# Designing a minibinder for MLP-like protein 423

A methionine lies among the charged side chains on a sheet of MLP-like protein 423, from pineapple. That surface is our site for a 79-residue minibinder.

Target sequence: MKTMRGEVVLSIPAKKAWEMFTNNEVLSKIEPDMLASAEYIQGDGTPGSLRLFKLGPALHGYVKESMQRIEKVEPGRCMSYRVVGGELRGMYDPYRVTFSFLPVSGKENEQCIAEWKAEFEPVSPAVPPPEKAKEAALGFLKCFERSQLCI

Starting binder: GLEELYQKVLALQEKLGGGKLSEDERDQTLFYVNIPSKKEYSEEEKEDLYEQFRKFLRNNGYSEEKVEEIISFVKKELQ

Folding the sequences together gives this model.
């Protein structure tokens, strides 16, 4: 099992970032060029729920859809899911993602650290590590701090 | 509705494959049935998804004849 991690500092509190991340209506409005829609087709966001992401035009050269089985939710802190459908599932088996939102000590009301972690096995030696998925995830997370001004 | 179609496709896969589907196989089937049912997808995008579904079925050991039987069933039910 291989892993890859990345993080960005956001100029919003961790609690706010978490609320944006876990509200599909808000999440799908942050940057539609990257994430066009998010919906649960089974369940409501608890472990065992099934969520469909439709990616926006900026990512269509790489991934159009990502269907996710939610595996773990620590409210206010992190969510883990297994990608079960879409292009990434065709590249990696398993492909498991954890998003985390961590307060910054002394700056809890100003900023947070948003982390993306993937646990993966490429389906063949020709499939590179998911650097493009990391770049997309971190870029999308960074958009969280700007969307407050637009919402 | 779509849940009924999903169950029928799973049953067909089990019949043709001769055994129970794994959790991953069931989840992938739901993906490939759910996405082409959406009207916002073009016919070209839907055909791309059917080709991905064919690859998934081949990788799980279905013969070309059985793959096409499953795909034809889904297409008929969604069109």
């Amino acid at each position: 099992m291989k892993t890859m991690r990345g993080e960005v500092v956001l100029s919003i509190p961790a609690k706010k970032a978490w609320e944006m991340f876990t509200n599909n209506e808000v999440l799908s409005k942050i940057e539609p060029d990257m994430l066009a829609s998010a919906e649960y087709i089974q369940g409501d966001g608890t472990p065992g729920s099934l969520r469909l992401f439709k990616l926006g035009p900026a990512l269509h050269g790489y991934v159009k859809e990502s269907m996710q089985r939610i595996e773990k939710v620590e409210p206010g802190r992190c969510m883990s899911y297994r990608v079960v459908g879409g292009e990434l599932r065709g590249m990696y088996d398993p492909y498991r993602v954890t998003f985390s939102f961590l307060p910054v000590s002394g700056k809890e009301n100003e900023q947070c650290i948003a982390e993306w972690k993937a646990e993966f096995e490429p389906v063949s030696p020709a499939v590179p590590p998911p650097e493009k998925a990391k770049e997309a995830a971190l870029g999308f997370l960074k958009c969280f701090e700007r969307s407050q001004l637009c919402i | 509705g779509l849940e009924e179609l999903y169950q029928k496709v799973l049953a067909l896969q089990e019949k043709l494959g001769g055994g129970k589907l794994s959790e991953d196989e069931r989840d992938q089937t739901l993906f490939y049935v759910n996405i082409p049912s959406k009207k916002e997808y073009s016919e070209e995008e839907k055909e791309d998804l059917y080709e991905q579904f064919r690859k998934f079925l081949r990788n799980n050991g279905y013969s070309e004849e059985k793959v096409e039987e499953i795909i034809s069933f889904v297409k008929k039910e969604l069109q």

All structures here are modeled, and their effects on binding are estimates that no experiment has tested. Every candidate carries binder mutations made on the current lead, initially the starting binder, and is compared with it.

## E40→P/Y41→E

In a binder loop, E40 pairs with target K54, while Y41 lies against K54 and hydrogen-bonds to target E65. What happens when both are replaced?

Prediction: The candidate performs about equally in silico and is not kept. Neither new residue holds a contact, and binder K38 trades target E39 for E65. These loop contacts appear dispensable here.

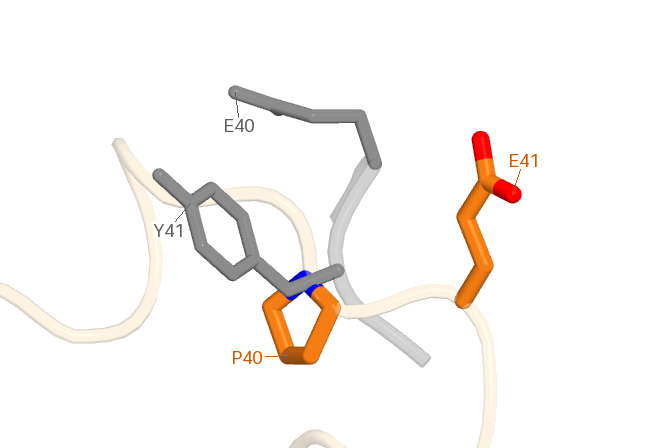
E40→P/Y41→E with the old binder overlaid and no target residue near enough to draw; close-ups show old side chains gray, new ones orange and target residues blue. In every panel, a dashed line is a polar contact in that particular model; a bond that most other predictions lack is treated as absent in the text.

## E23→F/F31→M

On binder helix 2, E23 grazes target R82, and F31 rests on target E65, M67, G85 and G86. Can the phenylalanine change places?

Prediction: The pair is computed to be unfavorable. The binder's position becomes uncertain, perhaps because methionine lacks a flat ring to cover the glycines.

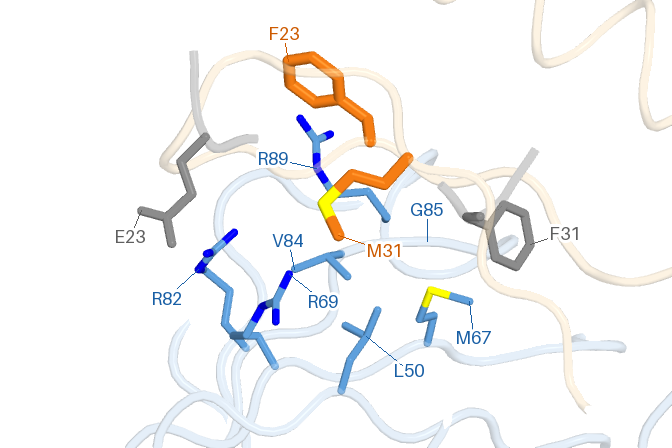
E23→F/F31→M overlaid on the earlier pose, near target M67, R82 and G85.

## D24→Y/D27→V

Both aspartates form salt bridges from helix 2: D24 with target R82 and R89, and D27 with R69 and R82 while touching V84. What do uncharged replacements do?

Prediction: The candidate underperforms in silico. No reliable pose emerges, plausibly because the arginines lose their acidic partners.

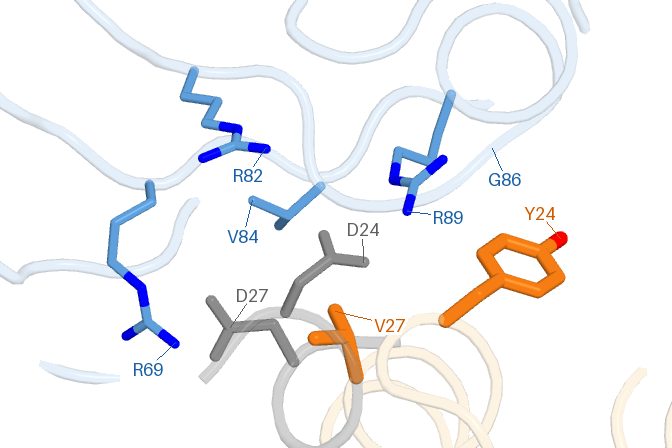
D24→Y/D27→V near target R69, R82 and R89.

## D24→E/D27→P

What if those same arginine partners become a longer acid and a proline?

Prediction: The calculation disfavors this, and the docking is uncertain. Proline removes a charge and may distort the helix, though glutamate could share the blame.

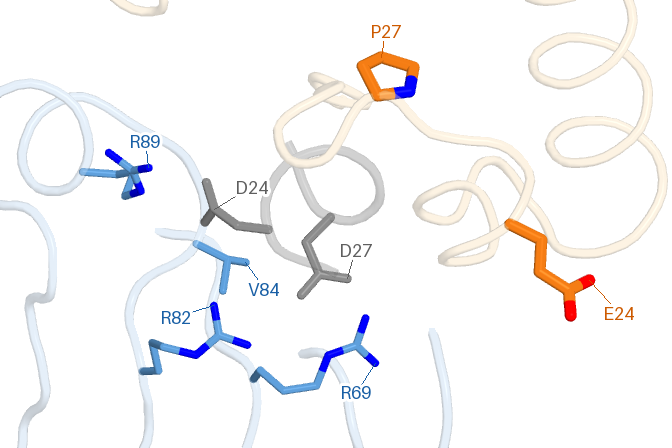
D24→E/D27→P overlaid on the earlier pose, near target R69, R82 and R89.

## Q28→E/Q52→R

Q28 on helix 2 leans against target R89; Q52 on helix 3 has no lasting contact. How does the site respond to opposite charges here?

Prediction: The pair is predicted to stabilize the complex, making this the current lead. E28 forms a salt bridge with target R89, and R52 with target E87. Charge matching is the likely reason, though neither mutation is isolated.

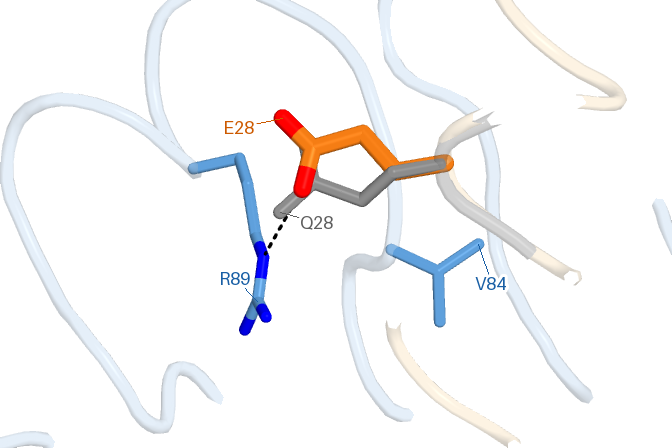
Q28→E beside target V84 and R89.

## Y41→H/R52→H

Binder Y41 meets target K54 and E65, and binder R52 pairs with target E87. Can histidine do either job?

Prediction: This candidate is less likely to bind, by the model, which cannot place it reliably. Since Y41 was replaceable earlier, suspicion falls on position 52, where a mostly neutral histidine would pair poorly with an acid.

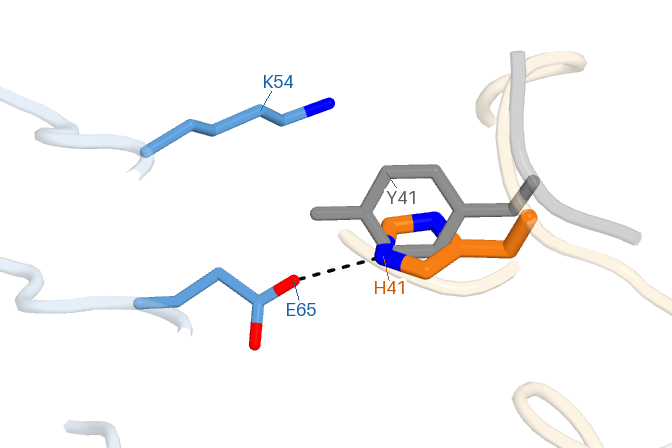
Y41→H beside target K54 and E65.

## D27→F/F31→Y

D27 bridges target R69 and R82, and F31 covers the patch around target M67. What comes of a new ring and an added hydroxyl?

Prediction: The calculation strongly disfavors the candidate. Its pose is unreliable; lost salt bridges and a poorly accommodated hydroxyl could each contribute.

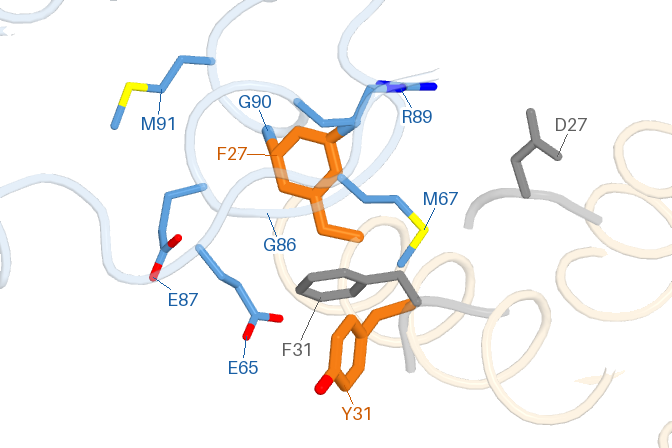
D27→F/F31→Y near target E65, M67, G86 and R89.

## D27→M/Y41→K

Suppose methionine takes D27's place by the target arginines, and lysine takes Y41's by target K54 and E65. What follows?

Prediction: The pair is predicted to destabilize the complex greatly, leaving no dependable arrangement. Methionine cannot form salt bridges, and the lysine may be repelled by target K54.

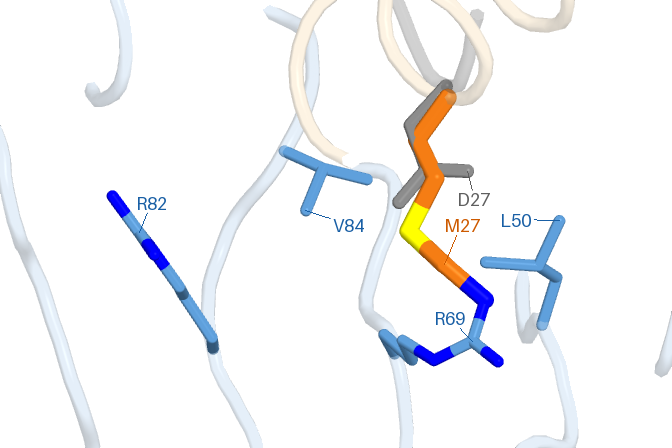
D27→M near target L50, R69, R82 and V84.

## F31→K/K38→E

F31 sits over target M67 and the glycines, while the binder's loop residue K38 pairs with target E39. How do an added charge and a reversed one fare?

Prediction: They are computed to be highly unfavorable. With the pose unresolved, we can only infer that lysine suits the nonpolar patch poorly and that E38 repels target E39.

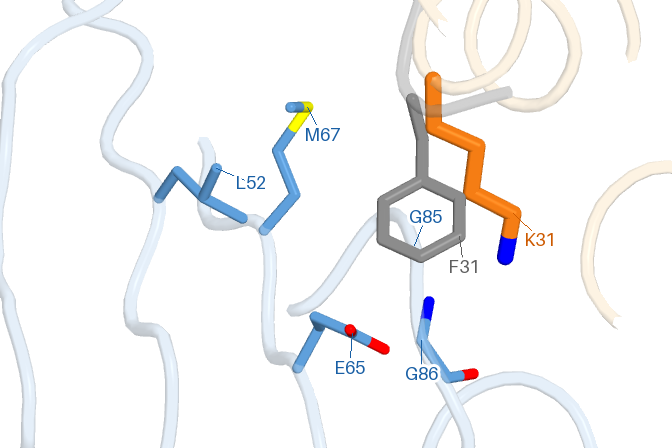
F31→K overlaid on the earlier pose, near target E65, M67, G85 and G86.

## D24→N/L30→Y

In the current lead, D24 bridges target R82 and R89 but lies near target D93. L30, also on helix 2, brushes target Q42, L50 and R69. What do an amide and a ring offer?

Prediction: The candidate underperforms in silico, with no settled placement. Asparagine gives up the charge, and tyrosine may be too bulky.

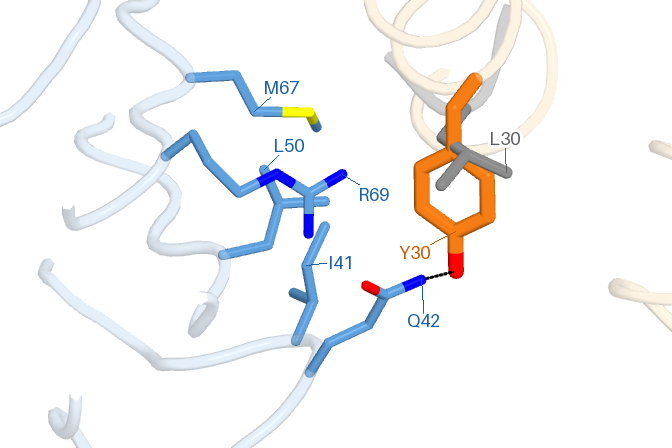
D24→N/L30→Y, showing position 30 near target Q42, L50, M67 and R69.

## F31→S/E40→Y

F31 covers target M67 and the glycines; E40 pairs with target K54. What if the first shrinks and the second becomes aromatic?

Prediction: Binding is far less likely, by the model, and the docking is uncertain. Because E40 was replaceable before, losing the F31 ring is the likelier cause.

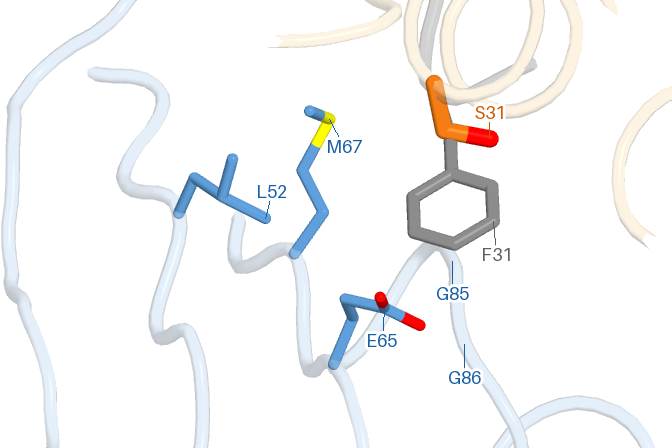
F31→S overlaid on the earlier pose, near target M67, G85 and G86.

## I35→L/K38→R

I35 on helix 2 touches target L52, and K38 bridges to target E39. Do closely related side chains make a difference?

Prediction: The candidate greatly outperforms in silico and becomes the current lead. L35 touches target L52 and E65, while R38 keeps the E39 bridge despite nearby target K54. Binder E28 adds packing against target R89, although D24 loses that arginine and binder N34 loses target I41. Leucine's shape and arginine's reach may fit better, but these modest contact changes do not fully explain the gain.

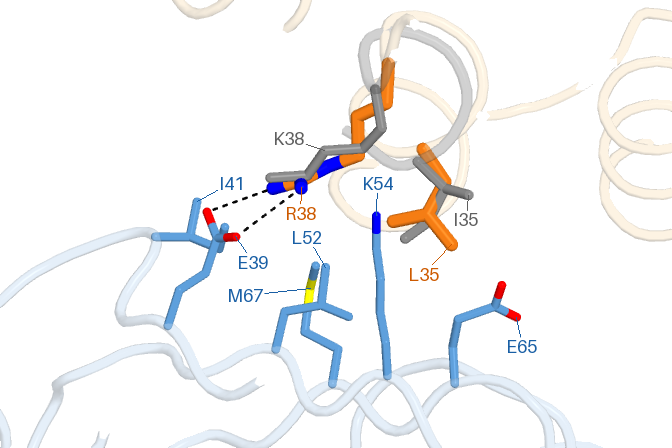
I35→L/K38→R near target E39, L52, K54 and E65.

## D48→S/K66→Q

D48 on helix 3 and K66 on helix 4 make no steady target contact. Do their charges matter?

Prediction: The pair is computed to be roughly neutral, so the current lead stays. Neither replacement engages the target.

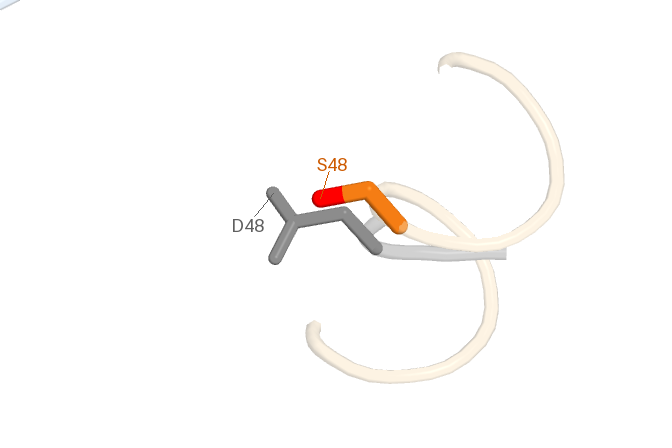
D48→S, with no target residue near enough to draw.

## G1→S/K66→Q

Like K66, the binder's terminal G1 has no lasting target partner. What does mutating both do?

Prediction: The calculation shows no real preference, and the mutations are not kept. Both positions remain outside the interface.

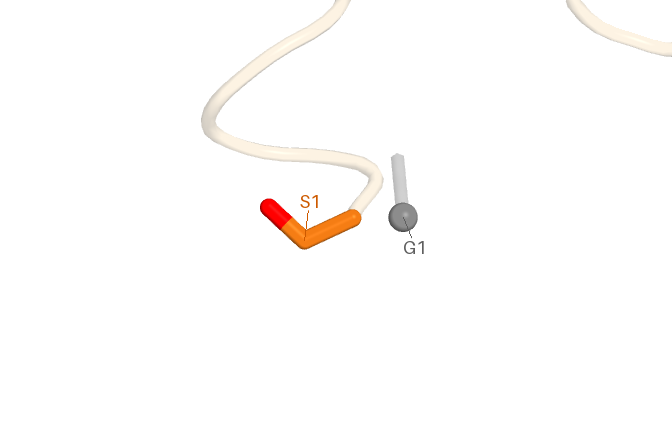
G1→S from G1→S/K66→Q, with no target residue in range.

## G1→S/D48→S

And what about serine at both G1 and D48, neither of which holds the target?

Prediction: Binding is about as likely as before, by the model, and the current lead stands. The serines find no partners, which probably explains the tie.

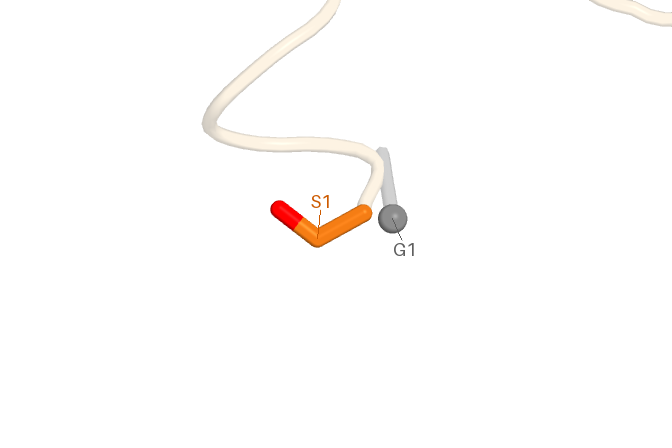
G1→S from G1→S/D48→S, with no target residue close by.

## D24→E/L30→Y

D24 now bridges target R82, still near D93, and L30 rests on target L50 and M67. Is there room for larger side chains?

Prediction: The pair is predicted to destabilize the complex. Y30 keeps leucine's partners, but E24 only grazes target R82 and R89, and binder E28 loses its packing against R89. The missing R82 bridge suggests that length matters alongside charge, although tyrosine may also contribute.

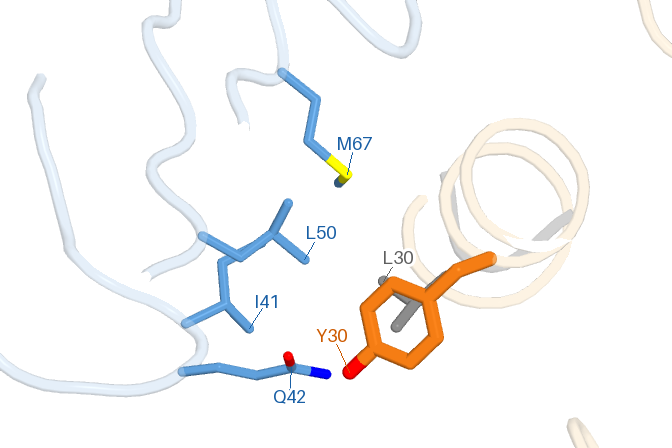
L30→Y near target I41, Q42, L50 and M67.

## L35→V/R52→K

L35 touches target L52 and E65, and binder R52 bridges target E65 and E87. How does shortening both play out?

Prediction: The candidate runs about level in silico and is not adopted. V35 keeps the same partners, and K52 retains E87 but loses E65. Preserving the chemistry appears to be enough.

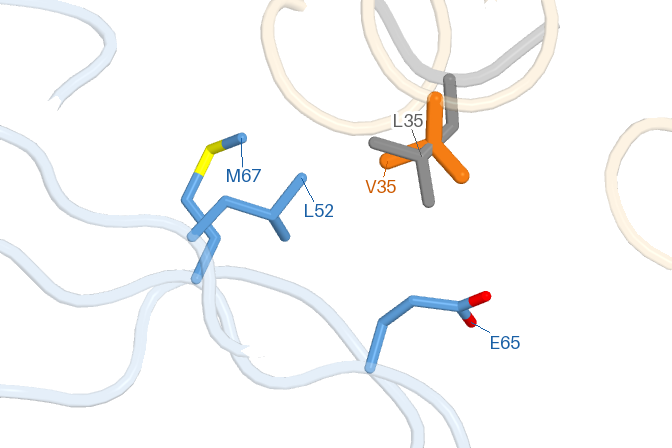
L35→V near target L52, E65 and M67.

## What this target wants from a binder

The best design carries Q28→E/I35→L/K38→R/Q52→R. It is predicted to bind far better than the start, with a confidently modeled interface.

Final binder: GLEELYQKVLALQEKLGGGKLSEDERDETLFYVNLPSRKEYSEEEKEDLYERFRKFLRNNGYSEEKVEEIISFVKKELQ

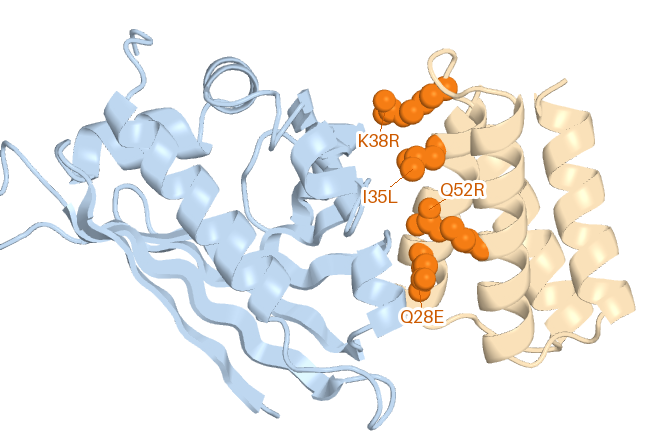
The final complex, with the target pale blue, the binder pale orange and mutated side chains as orange spheres.

The predictions favor a helix with a nonpolar center and matched charges around it. Binder F31 covers target M67, G85 and G86, flanked by L30 on target L50 and by leucine or valine at 35 on target L52. Binder D24, D27 and E28 meet the target's arginines R69, R82 and R89. Binder R38 meets target E39, and arginine or lysine at 52 meets target E87. Binder positions 1, 48 and 66 tolerate the changes tried, while 40 and 41 tolerate one paired replacement.

The calculations disfavor every candidate that replaces D24, D27, L30 or F31, or removes the positive charge at 38 or 52. Those mutations all come in pairs, so individual blame is an inference, but the predictions argue for keeping the short acids, the leucine, the phenyl ring and both basic side chains.